# Fitting a minibinder to a response regulator receiver protein

Burying a greasy surface is favorable, but burying a charge or a backbone polar group without a partner is costly. This site on a response regulator receiver protein from Cyanobacteriota poses both problems at once, mixing aromatic and aliphatic side chains with charged ones across helices, strands and loops.

Target sequence: MEELLTEKFILIAENNPEGARLIQEALNQNSMPYQILAIANGQELCDFLHRRGQYSDAPRPDLILLDLNLPDKDGKTILTEIKADPQLKRIPIIVFSFSDRAEDILQSYTLQGNCYVLKSWDAQHLFQVIKRIEDFWLKIVTLPIE

Starting binder, 69 residues in three helices: DELKRLIKEMEVRNMREMLRERNRNWKNKSDDELYEVADDFAAFFENIPFSEEEKEEAKERIREELRRR

Predicted structure:
């Protein structure tokens, strides 16, 4: 009765439509339905999270999958803004990036990202990563009835 | 090896912080459980060939970050 009253809401910020599709496909292979929204640019993402304009009634996500390489806004800046906001900082943020540079990985964690995922086009690898994210960040961290 | 371990320590710190914000029942659980989860995600970095210069710069930055807490 508890968890069945509310679907988990997952927000995906990903510029690449194929990447967004693969992430959604991986999420759809679990036993629980998710409400999923994919946003392709940083300004729209920020408008959604801050409930501006058409998003004035937007629900809060239970998890954000954030690509650092959005076309119009620096993803590290967005991460910083989210974690500085008392209303948003409690949302776990999984950072996705093609960068394998140590500096980029460390900066993501310094900015309080919750997990850094090296993107690849290997769908099997992506499915394994998404399954690990689900097992911890959605099922354990976002337990119902707080 | 040491860089990978330090990355896991930062990840576990951020995990613990998030759990404190959302689920206080987890805050007293074993660190071993958090490191097991961090190990799963760190495996995705195992094949990255960090240069020795990158390793040394990153280690210094991580140690400084961990000391701030």
């Amino acid at each position: 009765m508890e968890e069945l009253l509310t679907e988990k809401f997952i927000l995906i910020a990903e510029n690449n439509p194929e990447g967004a599709r693969l992430i959604q496909e991986a999420l759809n292979q679990n036993s629980m339905p998710y409400q999923i929204l994919a946003i392709a640019n940083g300004q729209e993402l920020c408008d959604f999270l801050h409930r501006r304009g058409q998003y004035s009634d937007a629900p809060r996500p239970d998890l954000i999958l954030l690509d650092l390489n959005l076309p119009d806004k620096d993803g590290k800046t967005i991460l910083t803004e989210i974690k500085a906001d008392p209303q948003l900082k409690r949302i776990p943020i999984i950072v996705f990036s093609f960068s394998d540079r140590a500096e980029d990985i460390l900066q993501s964690y310094t900015l309080q990202g919750n997990c850094y995922v090296l993107k690849s086009w290997d769908a099997q690898h992506l499915f394994q990563v998404i399954k690990r994210i689900e097992d911890f960040w959605l099922k354990i961290v976002t337990l119902p009835i707080e | 090896d040491e860089l990978k371990r330090l990355i896991k320590e930062m990840e576990v710190r951020n995990m613990r912080e998030m759990l404190r914000e959302r689920n206080r029942n987890w805050k007293n659980k074993s660190d071993d459980e958090l490191y097991e989860v961090a190990d799963d995600f760190a495996a995705f970095f195992e094949n990255i060939p960090f240069s020795e210069e990158e390793k040394e710069e990153a280690k210094e930055r991580i140690r400084e970050e961990l000391r701030r807490r």

All structures and binding effects here are computed, not measured, and may be mistaken. Each mutant is made from the running best and compared with it. Residues numbered up to 69 are the binder's; higher numbers are the target's.

## Mutant 1

Q: Do Met10His, Glu21Tyr, Asn23Gly and Lys59Ala leave the binder's affinity intact?

A: No, predicted affinity drops. In the starting design, Met10 on helix 1 rests against target Tyr109 and Thr110, Glu21 lies against Arg90, and loop residue Asn23 hydrogen-bonds to the Ile140 backbone. Lys59 has no lasting contact. The mutant cannot be placed reliably, so the cause is uncertain, though glycine has no side chain to offer a hydrogen bond.

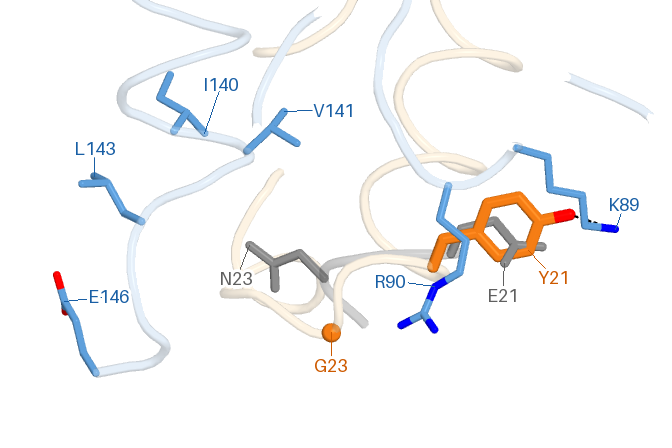
Glu21Tyr and Asn23Gly near target Arg90 and Ile140, with old side chains gray, new ones orange and target residues blue. Throughout, dashed lines are the polar contacts of just the one model drawn; the text goes by what most predictions agree on, which may be fewer bonds.

## Mutant 2

Q: Weaker or stronger: the binder with Leu19Ala, Val37Met, Arg61Met and Glu65Tyr?

A: Weaker, by prediction. Leu19 originally meets target Val141, Val37 on helix 2 meets Phe136, and on helix 3 Arg61 grazes Glu103 while Glu65 touches Thr110. Side-chain shape thus changes on all three helices, and without a dependable pose no single substitution can be blamed.

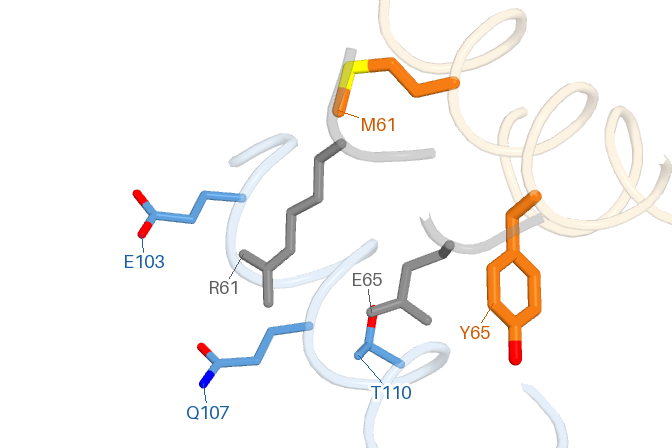
Glu65Tyr and Arg61Met near target Glu103 and Thr110, with the mutant overlaid on the earlier pose.

## Mutant 3

Q: After Met10Lys, Asn14Gln, Phe45Asp and Ile48Asn, does binding go down?

A: Yes, it is predicted to go down. Asn14 normally hydrogen-bonds to the backbone of target Tyr109 and Gly113, Phe45 covers Ile105 and Tyr116, and Ile48 touches Asp100 and Leu118. No convincing pose emerges. Putting charged or polar groups in place of greasy Met10, Phe45 and Ile48 plausibly makes burial costly.

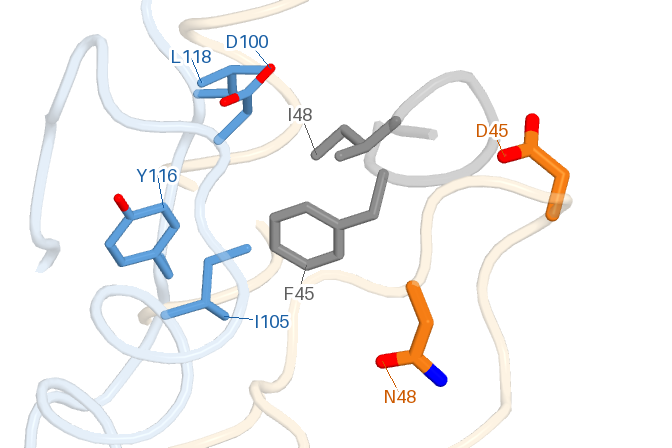
Phe45Asp and Ile48Asn near target Ile105, Tyr116 and Leu118, with the mutant overlaid on the earlier pose.

## Mutant 4

Q: Would a binder with Glu11Met and Glu33Arg bind better or worse than the running best?

A: Better; predicted binding improves, and this becomes the running best. Met11 lies against target Tyr109 as the glutamate did, while position 33 makes no stable contact in either form. Asn14 also reaches Gln112, and Phe41 reaches Trp137. Methionine is a natural neighbor for an aromatic ring, but the pair makes the target-facing contact and the overall charge change together, so credit is unclear.

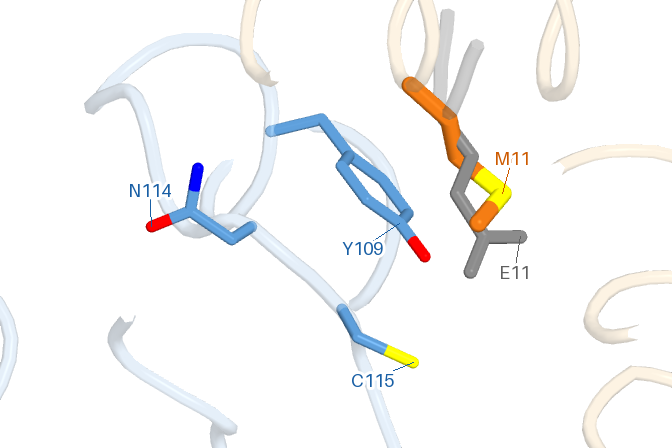
Glu11Met beside target Tyr109, Asn114 and Cys115.

## Mutant 5

Q: Judge Leu19Glu with Phe45Ala: does binding drop?

A: Yes, it drops in the model. In the running best, Leu19 has no stable contact and Phe45 only brushes target Tyr116, yet the mutant has no reliable pose. Such light contacts do not explain the loss.

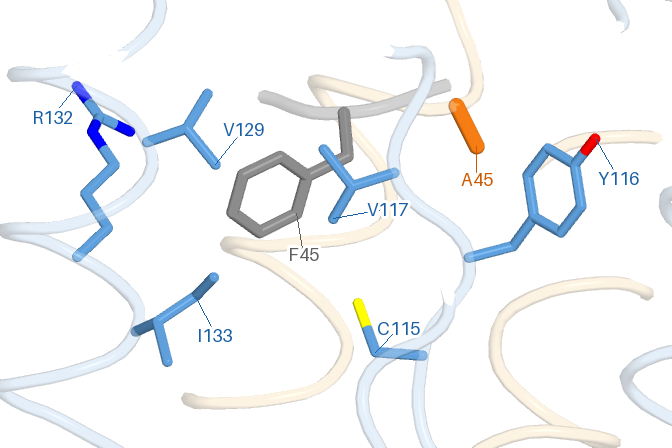
Phe45Ala near target Cys115, Tyr116 and Val117.

## Mutant 6

Q: Does affinity survive Met11Arg, Leu19Phe, Lys27Leu and Phe44Trp?

A: No, predicted affinity falls sharply. Only two of the old residues touch the target steadily: Met11 at Tyr109 and Phe44 at Val129. A charge at the first or a larger ring at the second might disrupt the fit, but there is no trustworthy pose to check.

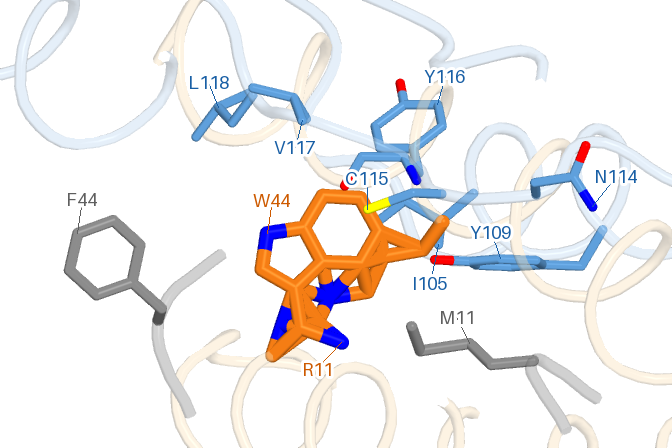
Phe44Trp and Met11Arg near target Tyr109 and Cys115 to Leu118, with the mutant overlaid on the earlier pose.

## Mutant 7

Q: Stronger or weaker with Leu19Phe, Val37Ile, Phe44Asn and Phe45Gln?

A: Neither; predicted binding is about the same, and the running best stays. Phe19 reaches target Val141 and Leu143, and position 37 moves from Phe136 to Val141. Asn44 trades Val129 for a hydrogen bond to Arg132, and Gln45 bonds to the Tyr116 backbone. These gains may offset the missing rings and the lost salt bridge from Glu21 to target Lys89.

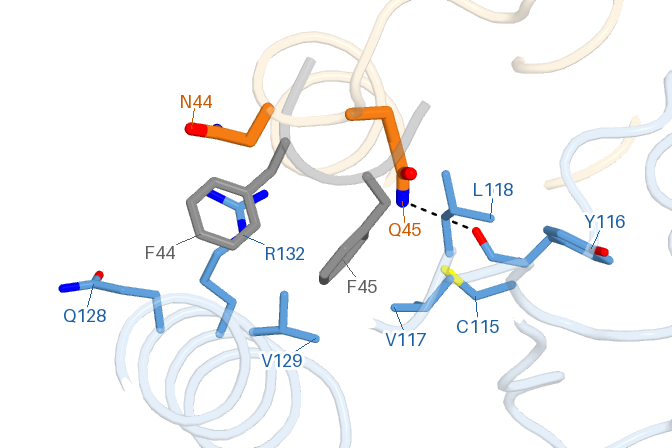
Phe45Gln and Phe44Asn near target Tyr116, Val129 and Arg132.

## Mutant 8

Q: Do Met11Glu and Ile62Leu bring binding down?

A: No, computed binding stays roughly level, and neither is kept. Glu11 still lies against target Tyr109, and Leu62 meets Leu106 just as isoleucine does. Since restoring the glutamate costs little in this pairing, methionine may not be the reason for mutant 4's gain.

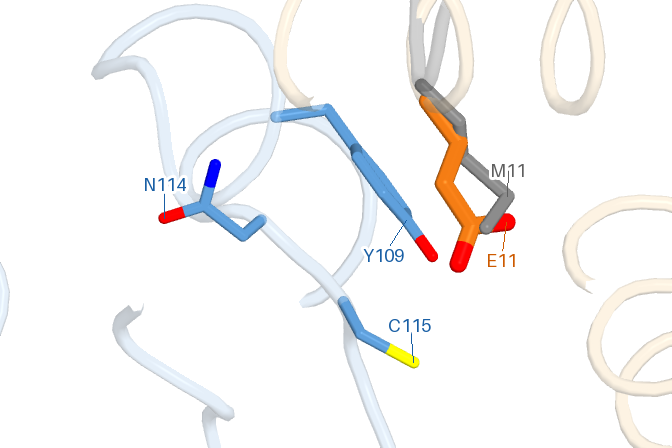
Met11Glu beside target Tyr109, Asn114 and Cys115.

## Mutant 9

Q: Suppose we order Met18Leu, Glu21Ala, Asp40Gly and Phe41Leu together. Should it bind better or worse?

A: Better, the model says, and all four carry forward. Leu18 keeps methionine's contacts with target Arg90, Pro92 and Trp137 and adds Ile91. Leu41 stays on Cys115 and Trp137, exchanging Arg132 and Ile133 for Phe136. Ala21 gives up the salt bridge to Lys89, and Gly40 replaces the one to Arg132 with a backbone hydrogen bond. Closer nonpolar packing may outweigh these ion pairs, which are often worth little when exposed to water.

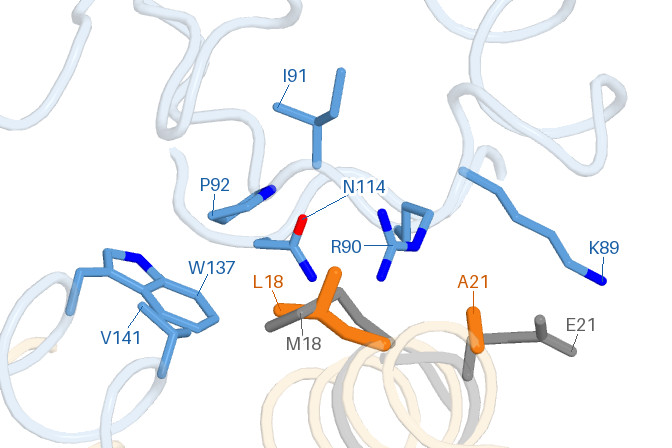
Met18Leu and Glu21Ala near target Lys89, Arg90, Ile91, Pro92 and Trp137.

## Mutant 10

Q: Assess Leu3Phe, Leu19Tyr and Ala43Gln: does binding fall?

A: No, predicted binding climbs, giving a new running best. Two helix 1 positions without steady contacts now engage the target: Phe3 at Ala102, and Tyr19 at Leu143 and Pro144. Gln43 makes a backbone hydrogen bond to Arg132, which alanine merely touched, while Gly40 loses its own. The rings probably help by extending the buried surface, although no substitution is tested alone.

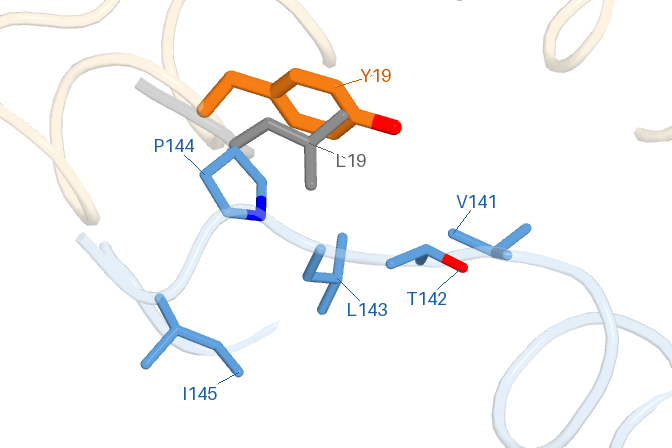
Leu19Tyr beside the target stretch from Val141 to Ile145.

## Mutant 11

Q: Is affinity intact after Met10His, Arg22Lys, Ile48Phe and Ile62Val?

A: No, modelled affinity drops. His10 keeps target Tyr109 and Thr110, but the pose shifts. Arg22 had hydrogen-bonded to the backbone of Arg90 and Pro144; Lys22 only skims Arg90 and Val141. Phe48 leaves Asp100 and Leu118 for Ile105, and the shorter Val62 loses Leu106. Arginine's broad guanidinium group may hold the target loops in a way lysine cannot.

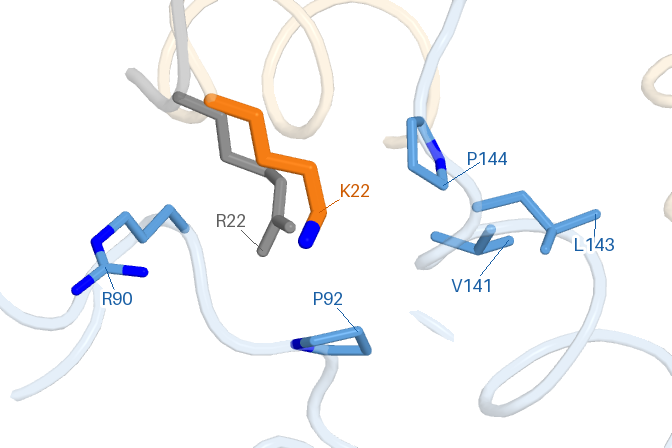
Arg22Lys near target Arg90, Val141, Leu143 and Pro144.

## Mutant 12

Q: Weaker or stronger: the binder with Leu6Lys, Phe44Asn and Phe45Gly?

A: Much weaker, as predicted by the model. In the running best, Phe44 sits among target Cys115, Val117, Arg132 and Ile133, and Phe45 meets Ile105. Asn44 touches only Cys115 and Trp137, Gly45 has no steady partner, and the binder shifts. Lys6 gains Leu106, apparently poor compensation for two rings.

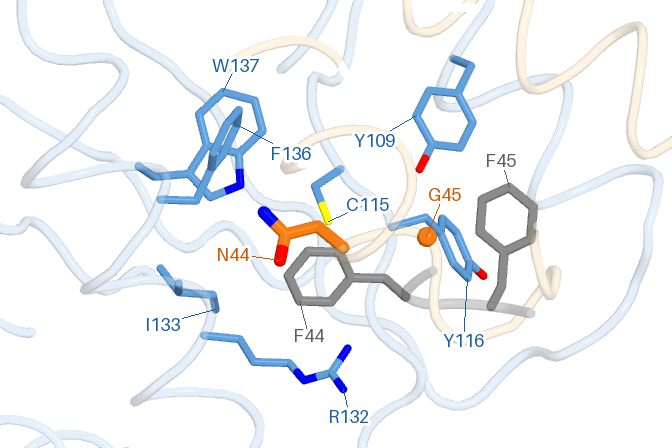
Phe44Asn and Phe45Gly near target Cys115, Arg132, Ile133 and Trp137.

## Mutant 13

Q: After Asn28Arg and Phe44Asn, does binding go down?

A: Yes, predicted binding goes down. Loop position 28 makes no stable contact before or after, which points toward position 44. The small, polar asparagine only grazes the target pocket that phenylalanine fills. Mutant 7 tolerated it, but there Phe44 had only Val129 to lose and other substitutions added contacts.

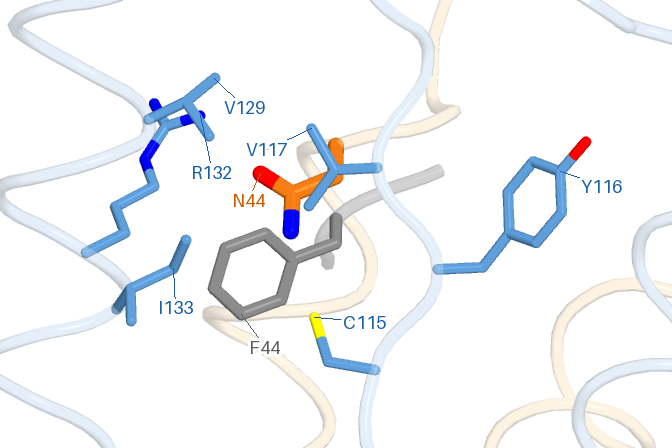
Phe44Asn among target Cys115, Val117, Arg132 and Ile133.

## Mutant 14

Q: Would Glu17Arg, Asn28Arg, Glu60Arg and Arg61Leu bind better or worse than the running best?

A: Better; computed binding improves, and all four are kept. Leu61 gives up arginine's salt bridge to target Glu103 but stays against Leu106, a good nonpolar match. Position 17 still only brushes Gln112, and positions 28 and 60 have no steady contact. The contacts do not clearly explain the gain; the more positive charge might contribute. Asn28Arg's presence here strengthens the case against Phe44Asn in mutant 13.

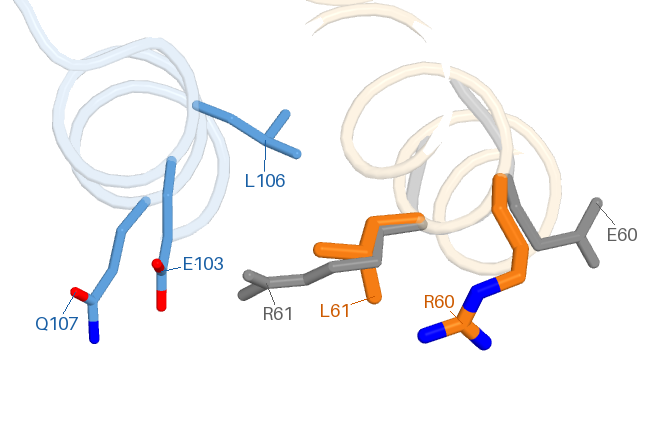
Arg61Leu and Glu60Arg near target Glu103, Leu106 and Gln107.

## Mutant 15

Q: Judge Met11Ile, Asn14Trp, Met15Phe and Ala21Gln: does binding drop?

A: Yes, predicted binding drops steeply. This helix 1 face normally fits closely: Met11 on target Tyr109, Asn14 bonded to the backbone, Met15 on Asn114 and Trp137, and Ala21 on Lys89 and Arg90. No reliable pose remains. Tryptophan cannot reproduce asparagine's amide, and the new rings may crowd the surface.

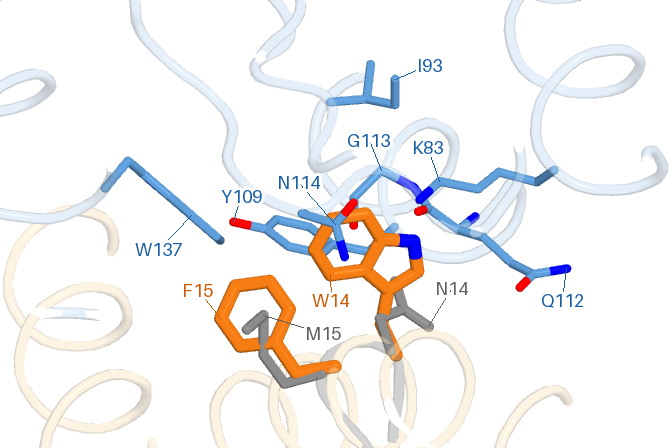
Asn14Trp and Met15Phe near target Tyr109, Gly113, Asn114 and Trp137, with the mutant overlaid on the earlier pose.

## Mutant 16

Q: Do Val37Ile and Phe44Asn leave affinity intact?

A: No, expected affinity falls a long way. Ile37 loses valine's contact with target Phe136, Asn44 only skims Cys115 and Arg132, and Met15 comes off Trp137. Both substitutions appear in mutant 7, but here there is no Gln45 or newly added ring at 19 that might compensate.

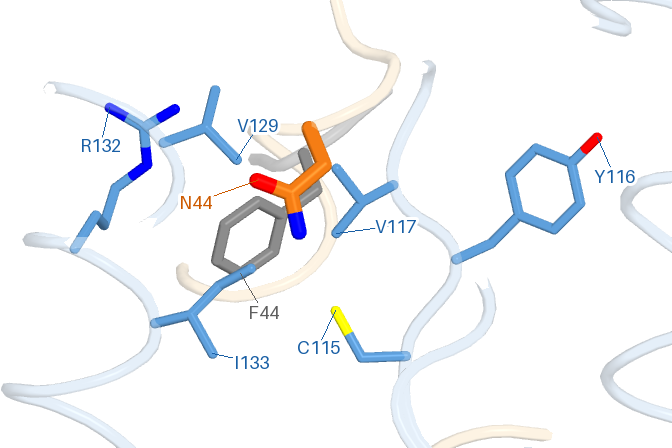
Phe44Asn near target Cys115, Val117, Arg132 and Ile133.

## Mutant 17

Q: Stronger or weaker with Met10Val, Met15Gly, Ala21Asp and Glu65Thr?

A: Far weaker in the prediction. Met10 normally spans target Leu106, Tyr109 and Thr110, Met15 reaches Trp137, Ala21 meets Lys89 and Arg90, and Glu65 touches Thr110. The mutant has no dependable pose. Shortening both methionines probably removes packing, and glycine may also loosen helix 1.

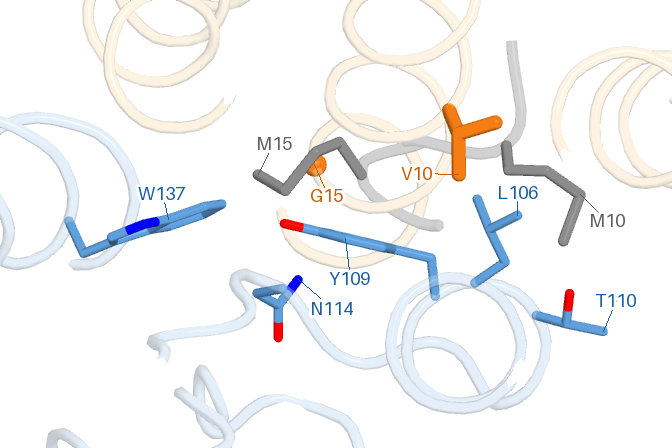
Met10Val and Met15Gly near target Leu106, Tyr109, Thr110 and Trp137.

## Mutant 18

Q: Does binding decline after Met10Asn, Asn14Val, Arg17Asn and Tyr19Leu?

A: Yes, predicted binding declines heavily, and the binder cannot be placed with confidence. Arg17 has only a glancing contact with target Gln112 to lose, and Tyr19 touches Leu143. The likelier trouble is reversed chemistry: polar Asn10 replaces a greasy contact, while Val14's side chain cannot hydrogen-bond to the target backbone.

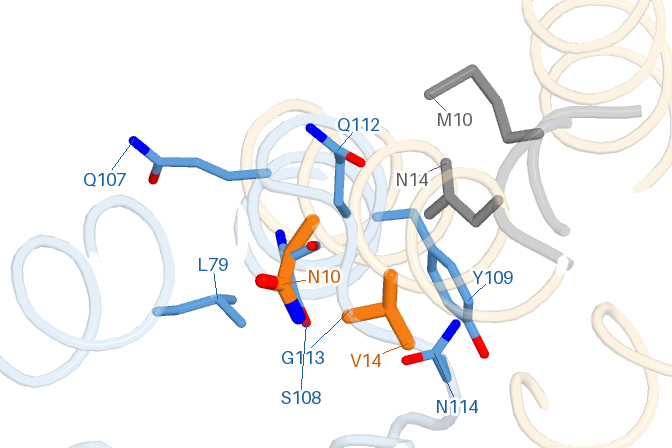
Asn14Val and Met10Asn near target Tyr109, Gln112 and Gly113, with the mutant overlaid on the earlier pose.

## Mutant 19

Q: If we order Tyr19Met, Leu41Phe, Phe44Tyr and Ile48Glu, should binding be better or worse?

A: Much worse, by prediction. Met19 keeps target Leu143, and Phe41 adds Arg132 and Ile133. However, Tyr44 leaves the pocket and touches only Val129, while Glu48 loses Asp100 and Leu118. The larger Phe41 may compete for that pocket, the tyrosine hydroxyl may resist burial, and Asp100 may repel the glutamate.

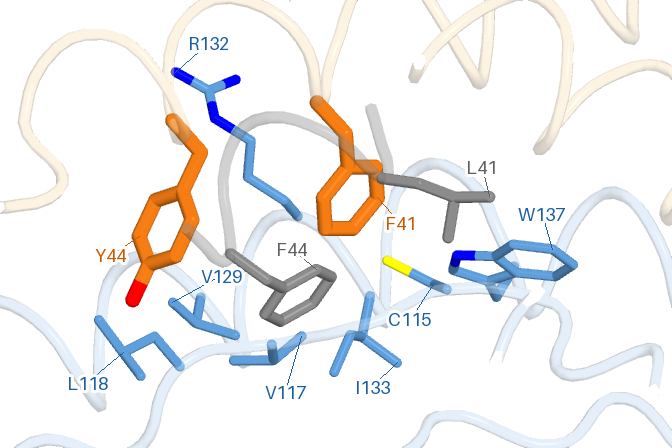
Leu41Phe and Phe44Tyr near target Cys115, Val129, Arg132 and Ile133, with the old binder overlaid on the new pose.

## What this target wants

The best design overall is mutant 14, which also carries the substitutions of mutants 4, 9 and 10. Its predicted binding is far better than the starting design's, and its interface is modelled with confidence.

Final sequence: DEFKRLIKEMMVRNMRRLYRARNRNWKRKSDDRLYEVADGLAQFFENIPFSEEEKEEAKRLIREELRRR

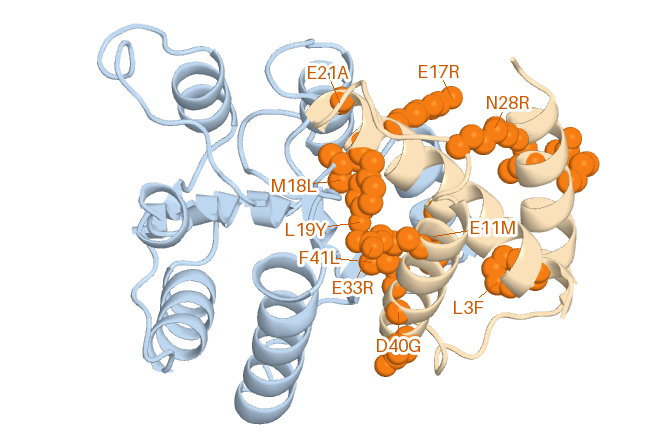
The final complex, with the target pale blue, the binder pale orange and side chains that differ from the start as orange spheres.

The predictions favor a broad nonpolar interface with a few well-placed hydrogen bonds, though grouped substitutions make each assignment an inference. On helix 1, they favor flexible Met10 and Met15 against target Tyr109 and Trp137, Leu18 by Pro92, and rings at positions 3 and 19. Asn14 and Arg22 supply hydrogen bonds to the target backbone.

On helix 2, they favor Val37 and Leu41 against target Phe136, and Phe44 in the pocket formed by Cys115, Val117, Arg132 and Ile133. Loop residue Ile48 covers Leu118, while aliphatic side chains at 61 and 62 suit Leu106.

The predictions count against a polar or larger residue at 44 once that pocket is engaged, against replacing Met10, Asn14, Met15 or Ile48, and against shrinking Phe45 to alanine or glycine. Salt bridges from binder positions 21, 40 and 61 appear expendable.